Biochemist: What are we starting from? I have a cupin type-2 domain-containing protein from Rhodobacterales and a nanobody, each numbered sequentially along its chain.

Target: MMIMQPGSKSSLRHWHETEDEFVMVTQGELVLVTDERETTVRPGDCATFAAGDTNGHHLINRSQTEARFLVVGTKVEKDVCTYSDVDLRVEINGENDRFTRKDGTDLK

Starting nanobody: QVQLQESGGGLVQAGGSLRLSCVASGRTFRKRAYVWFRQAPGKERKFVAAIYKDGSYYAESVKGRFTISRDNAKNTVHLQMNSLKPEDTAVYYCHSMLPGKYDDYWGKGTQVTVSS

Here is the predicted structure of the unmutated complex.
């Protein structure tokens, strides 16, 4: 379970190639930000993000109180996480995680 | 919980150098990725450099001029900025994250101003 202070963001906005994600607000009020819109979400509201769906997402606490959400993802051995608002991508492969550009190129 | 404190900003002439530091609290320093972002007035926050384990990565605009490094013994990340240009003027933010997870932290930022 994630705890979010006023003004905080859950992460950089992102999507996963192989991990499915489920989020549900459990306390307070958050804003779900996707490629298309910002949606106010309250306790009991949930959202899902299927593996490979390029709709980048994260949560923002724009309220003046603490908020909380549950996050559940499928357990995968390998994944790629792409960050929607920066030219940053991470290959997740156990001990060999590495950052790349979105086109997959390495700076080295 | 992670708290981040940036330092080392200031006013510098074009062509000069600055070294930024980000001191992180917490026991998970070695497991986390650290990213420098910068935000010019009226602009969005932009990626500058990242370090994760022994790998580093740079925005094209700073490649060859900036070097990110970390000192695991002191829980500190550095950004060595050489050959500074007026375009590098921004507030520089340290960002801590677990790759592919929700659990990120930001510092308050340190101002870098490069005069021509």
């Amino acid at each position: 379970m994630m705890i979010m202070q006023p003004g905080s963001k859950s992460s950089l906005r992102h999507w996963h190639e192989t991990e499915d994600e489920f989020v549900m607000v459990t306390q307070g009020e958050l804003v779900l930000v996707t490629d298309e819109r910002e949606t106010t979400v309250r306790p009991g509201d949930c959202a899902t993000f299927a593996a490979g769906d390029t709709n980048g997402h994260h949560l923002i606490n724009r309220s003046q109180t603490e908020a909380r959400f549950l996050v559940v993802g499928t357990k995968v051995e390998k994944d790629v996480c792409t960050y929607s608002d920066v030219d940053l991508r991470v290959e997740i492969n156990g001990e060999n995680d590495r950052f790349t550009r979105k086109d997959g190129t390495d700076l080295k | 919980q992670v708290q981040l404190q940036e330092s080392g900003g200031g006013l510098v002439q074009a062509g000069g150098s600055l070294r930024l530091s980000c001191v992180a609290s917490g026991r998970t320093f070695r497991k986390r990725a650290y990213v420098w972002f910068r935000q010019a007035p009226g602009k969005e926050r932009k990626f500058v450099a990242a370090i994760y384990k022994d790998g580093s990565y740079y925005a094209e605009s700073v490649k060859g001029r900036f070097t990110i490094s970390r000192d695991n013994a002191k829980n500190t990340v550095h950004l060595q900025m050489n050959s500074l240009k007026p375009e590098d003027t921004a507030v520089y933010y340290c960002h801590s994250m677990l790759p592919g997870k929700y659990d990120d932290y930001w510092g308050k930022g340190t101002q870098v101003t490069v005069s021509s």

Structural biologist: The binder's CDR3 sets Tyr102 among target His14, Phe69 and Val71, with hydrogen bonds to target Glu21 and His57. Binder Ala33, Tyr52, Met97 and Pro99 gather around target Phe99, while framework Phe37 and Phe47 cover target Leu12, Val86 and Leu88. All structures and binding effects here are plausible predictions, not measurements.

Biochemist: What do Tyr57Thr in CDR2 and Met97Phe in CDR3 do?

Structural biologist: Predicted affinity is about unchanged, so the starting design remains the incumbent, our best so far. Thr57 only grazes target Asp87 and Leu88, where tyrosine hydrogen-bonds and packs, and Phe97 keeps methionine's partners. New framework contacts may offset the losses.

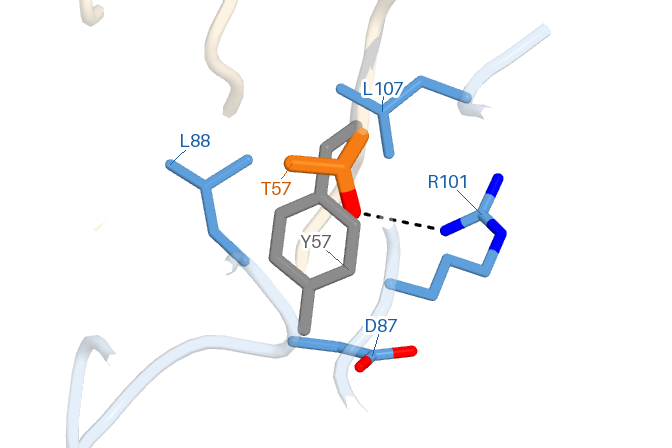
Tyr57Thr, with the old side chain gray, the new one orange, and target Asp87, Leu88, Arg101 and Leu107 blue. Here and below, any dashes link polar atoms that lie close in one sampled model; the text goes by what most predictions agree on, which may be fewer bonds.

Biochemist: And Pro99Gly with Lys101Arg, in CDR3?

Structural biologist: A large predicted loss, with no reliable pose. Pro99 rests against target Val90 and Phe99; glycine would remove that nonpolar surface and may loosen the loop.

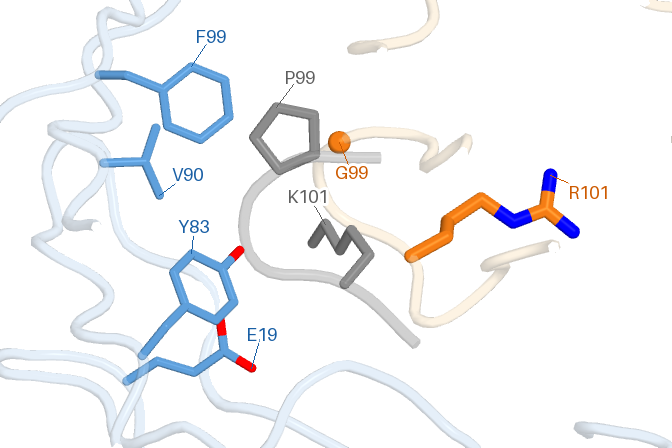
Pro99Gly and Lys101Arg overlaid on the earlier pose, near target Glu19, Val90 and Phe99.

Biochemist: What about Lys101Arg with Asp104Pro?

Structural biologist: Predicted affinity increases greatly, making this the incumbent. Binder Arg101 forms a salt bridge with target Glu19, which lysine hardly reaches. Position 104 trades target Ser11 for Met2 and Met4, suitable neighbours for a nonpolar ring. Framework Glu44 and Arg45 also engage target Arg62 and Gly7. Neither substitution can take sole credit.

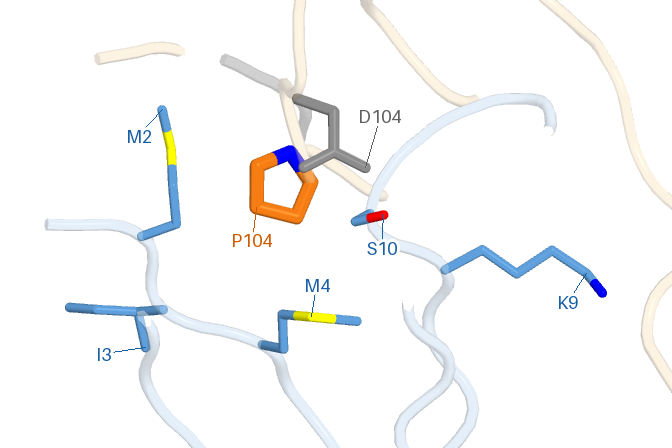
Asp104Pro beside target Met2, Met4 and Ser10.

Biochemist: From there, Asp54Trp in CDR2 with Arg101His?

Structural biologist: That is a much poorer predicted binder. His101 loses the bridge to target Glu19. Trp54 lies against target Asp20, Glu21, Phe22 and Thr74, but in a different pose, so these contacts do not simply add to the old interface.

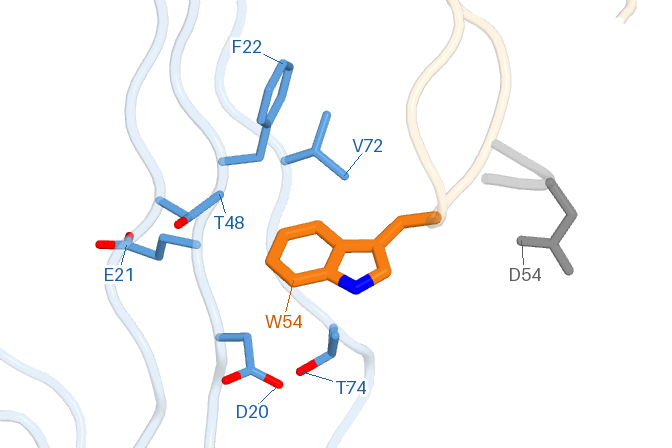
Asp54Trp in the new pose, near target Asp20, Glu21, Phe22 and Thr74.

Biochemist: Arg101Leu with Tyr102Leu?

Structural biologist: The pair is expected to hurt badly, and its placement is uncertain. Leucines can reproduce neither the salt bridge nor tyrosine's hydrogen bonds to target Glu21 and His57, which may explain it.

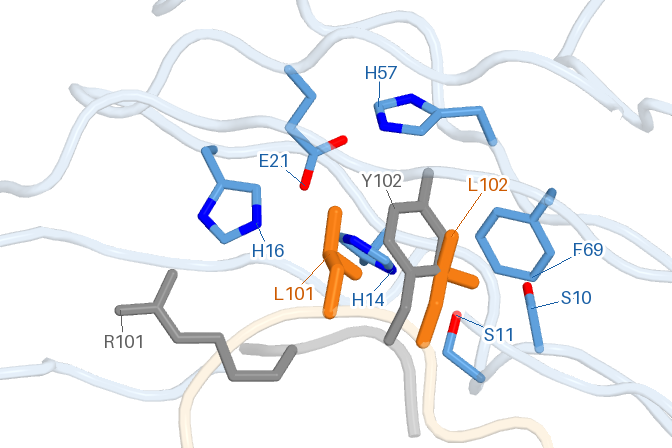
Arg101Leu and Tyr102Leu overlaid on the earlier pose, near target His14, Glu21 and His57.

Biochemist: How do Tyr102Phe and Pro104Leu fare?

Structural biologist: Predicted affinity decreases sharply, leaving no dependable pose. Phenylalanine keeps the ring but lacks the hydrogen-bonding hydroxyl, while leucine releases proline's backbone constraint beside target Met2 and Met4. Either could matter.

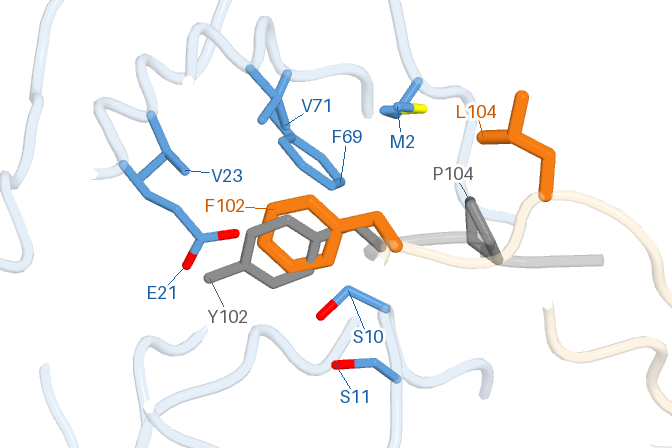
Tyr102Phe and Pro104Leu with target Met2, Glu21, Phe69 and Val71.

Biochemist: Asp54Arg with Tyr102Ser?

Structural biologist: A large predicted loss, without a settled pose. Asp54 only brushes target Lys108, so I suspect the serine, which is too small to fill tyrosine's place against target His14, Phe69 and Val71.

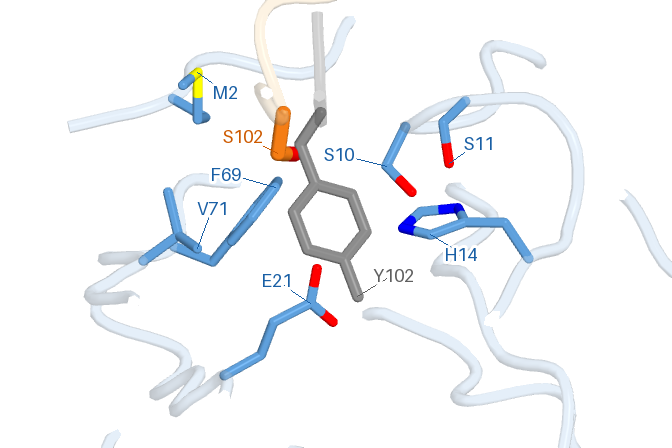
Tyr102Ser overlaid on the earlier pose, among target His14, Glu21, Phe69 and Val71.

Biochemist: What about Lys31Glu in CDR1 and Lys53Tyr in CDR2?

Structural biologist: They are expected to hurt greatly. Lys31 forms a salt bridge with target Glu95, and Lys53 skims target Glu95 and Asp97; neither replacement holds a lasting contact. Removing positive charge and adding negative charge probably suits this acidic patch poorly.

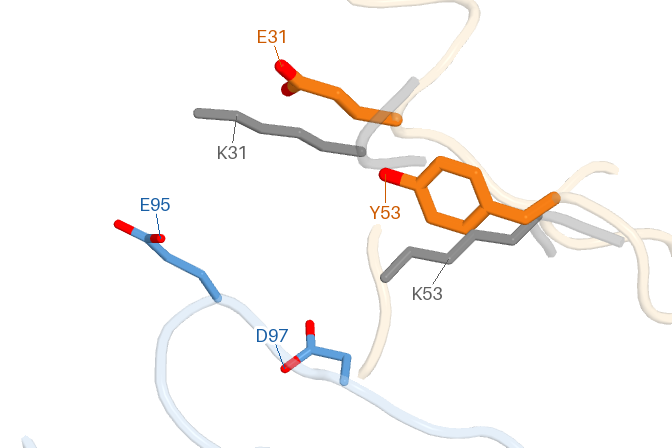
Lys31Glu and Lys53Tyr near target Glu95 and Asp97.

Biochemist: Asp54Tyr with Gly100Met?

Structural biologist: Predicted affinity decreases steeply, and the binder cannot be placed reliably. Gly100's backbone hydrogen-bonds to target His16 and Tyr83, and a side chain may obstruct that close approach of CDR3.

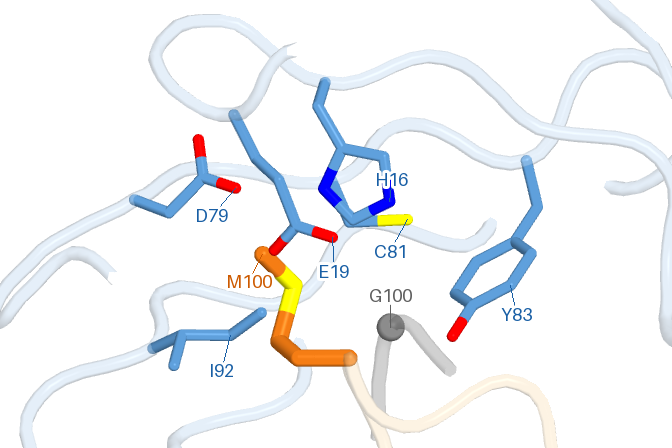
Gly100Met overlaid on the earlier pose, near target His16, Cys81 and Tyr83.

Biochemist: And Met97Arg with Asp103Lys?

Structural biologist: This step gives a far poorer predicted binder, with no clear pose. Arginine would put charge where methionine meets target Leu12 and Tyr83. Asp103 bonds to target Ser10 backbone to backbone, so the effect of reversing its charge is harder to read.

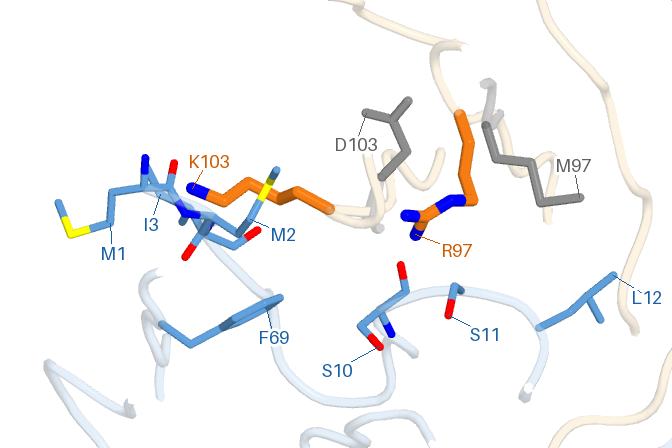
Met97Arg and Asp103Lys overlaid on the earlier pose, near target Ser10, Ser11 and Leu12.

Biochemist: Gly55Trp in CDR2 with Arg101Lys?

Structural biologist: Another large predicted loss, with the pose in doubt. Tryptophan may crowd target Leu107 and Lys108, which glycine just grazes, and lysine may engage target Glu19 less well than arginine, as in the starting design.

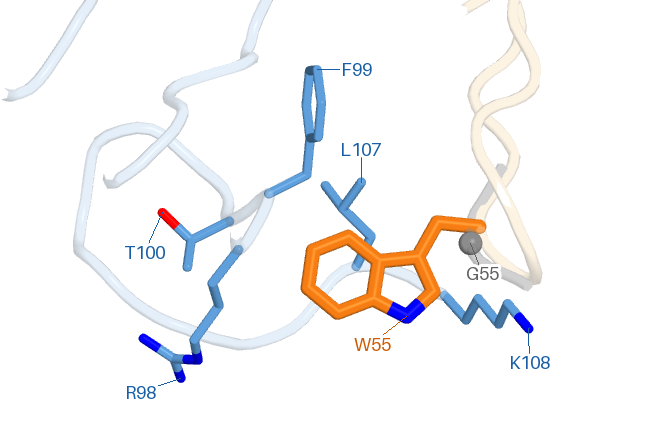
Gly55Trp near target Phe99, Leu107 and Lys108.

Biochemist: Ala33Val in CDR1 with Tyr57Thr?

Structural biologist: A predicted gain, and both join the incumbent. Valine offers target Phe99 more nonpolar surface than alanine. Thr57 keeps contact with target Leu88 and hydrogen-bonds to the backbone of target Asp87, where the previous incumbent's tyrosine only packs. Threonine also appears in the neutral first step, so its own contribution is unclear.

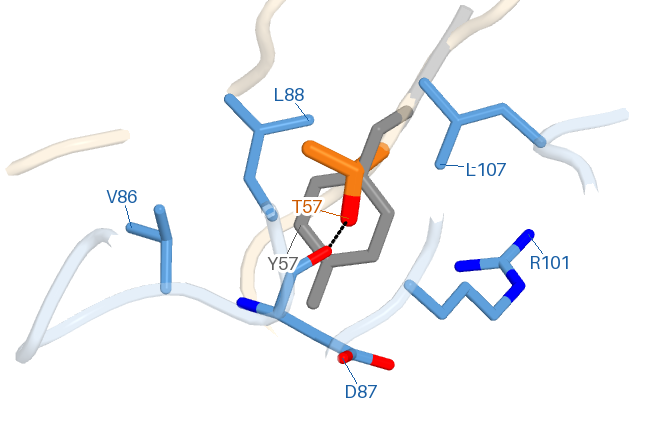
Tyr57Thr beside target Val86, Asp87 and Leu88.

Biochemist: What happens with Arg101Phe and Tyr102Ser?

Structural biologist: Predicted affinity decreases greatly, and no trustworthy pose emerges. The likely cause is losing both the charge facing target Glu19 and the ring whose hydroxyl reaches target Glu21.

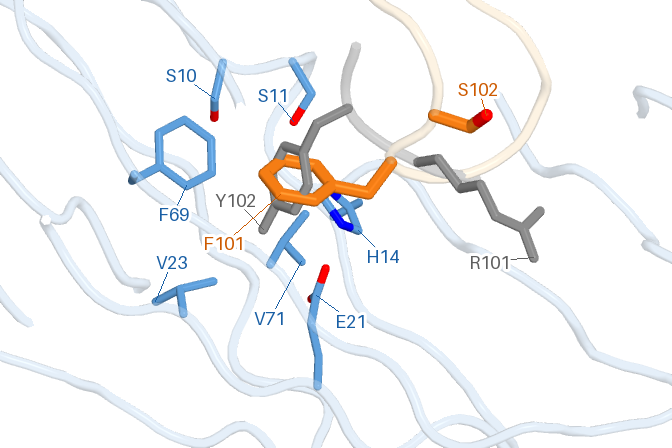
Arg101Phe and Tyr102Ser with target His14, Glu21, Phe69 and Val71.

Biochemist: Tyr52Phe with Asp54Gln, both in CDR2?

Structural biologist: The pair is expected to hurt. Phe52 keeps target Phe99 but exchanges target Asp97 for Leu88 and Leu107, while Gln54 gains a hydrogen bond to that aspartate's backbone. The contacts do not clearly explain the loss.

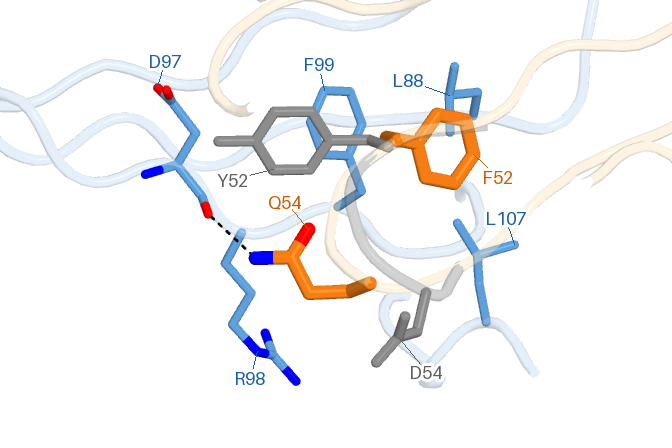
Tyr52Phe and Asp54Gln near target Leu88, Asp97, Phe99 and Leu107.

Biochemist: Tyr52Ile with Pro104Phe?

Structural biologist: A poorer predicted binder. Ile52 likewise leaves target Asp97. Phe104 reaches target Met2 and Met4, whereas this incumbent's proline rests only on target Ser10, but binder Gly100 loses its hydrogen bond to target His16. The extra bulk may shift CDR3.

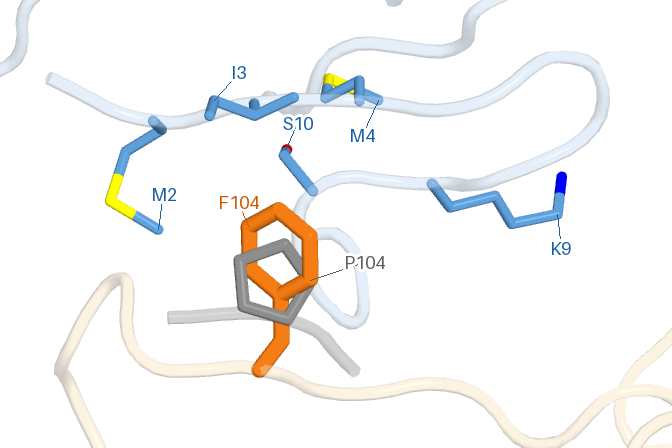
Pro104Phe beside target Met2, Met4 and Ser10.

Biochemist: Val33Phe with Thr57Arg?

Structural biologist: A predicted loss. Phe33 extends to target Leu12 and Tyr83, perhaps displacing binder Met97, which loses contact with that tyrosine. Arg57 gives up the hydrogen bond to target Asp87 and approaches the target's own Arg101, where like charges probably repel.

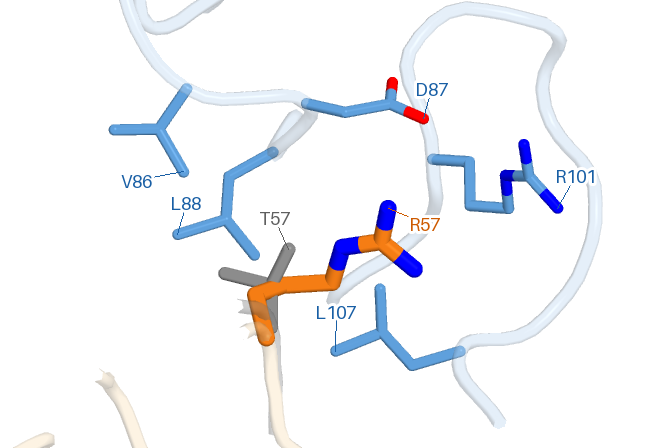
Thr57Arg near target Asp87, Leu88, Arg101 and Leu107.

Biochemist: Which design is best overall?

Structural biologist: The one carrying Ala33Val, Tyr57Thr, Lys101Arg and Asp104Pro. It is a far better predicted binder than the start, with a confidently modelled interface.

Final nanobody: QVQLQESGGGLVQAGGSLRLSCVASGRTFRKRVYVWFRQAPGKERKFVAAIYKDGSTYAESVKGRFTISRDNAKNTVHLQMNSLKPEDTAVYYCHSMLPGRYDPYWGKGTQVTVSS

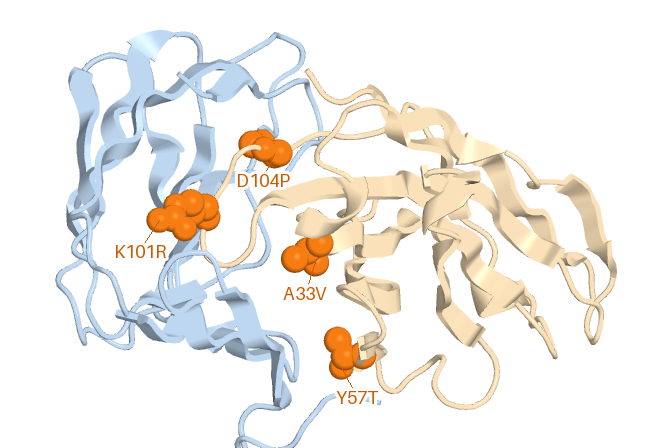
The final complex, with the target pale blue, the binder pale orange and the substituted side chains as orange spheres.

Biochemist: So what does this target want from a binder?

Structural biologist: The predictions favor a closely fitted CDR3: nonpolar Met97 and Pro99, glycine at 100, arginine at 101 facing target Glu19, tyrosine at 102 bonding to target Glu21, and proline at 104. Elsewhere on the binder they favor modestly sized Val33 and Tyr52 against target Phe99, Thr57 at the backbone of target Asp87, and lysines at 31 and 53 near the acidic patch.

They disfavor replacing binder Tyr102, adding bulk at its glycines 55 and 100, and putting positive charge at its positions 57 and 97. Since every step pairs two substitutions, each single-position preference remains an inference.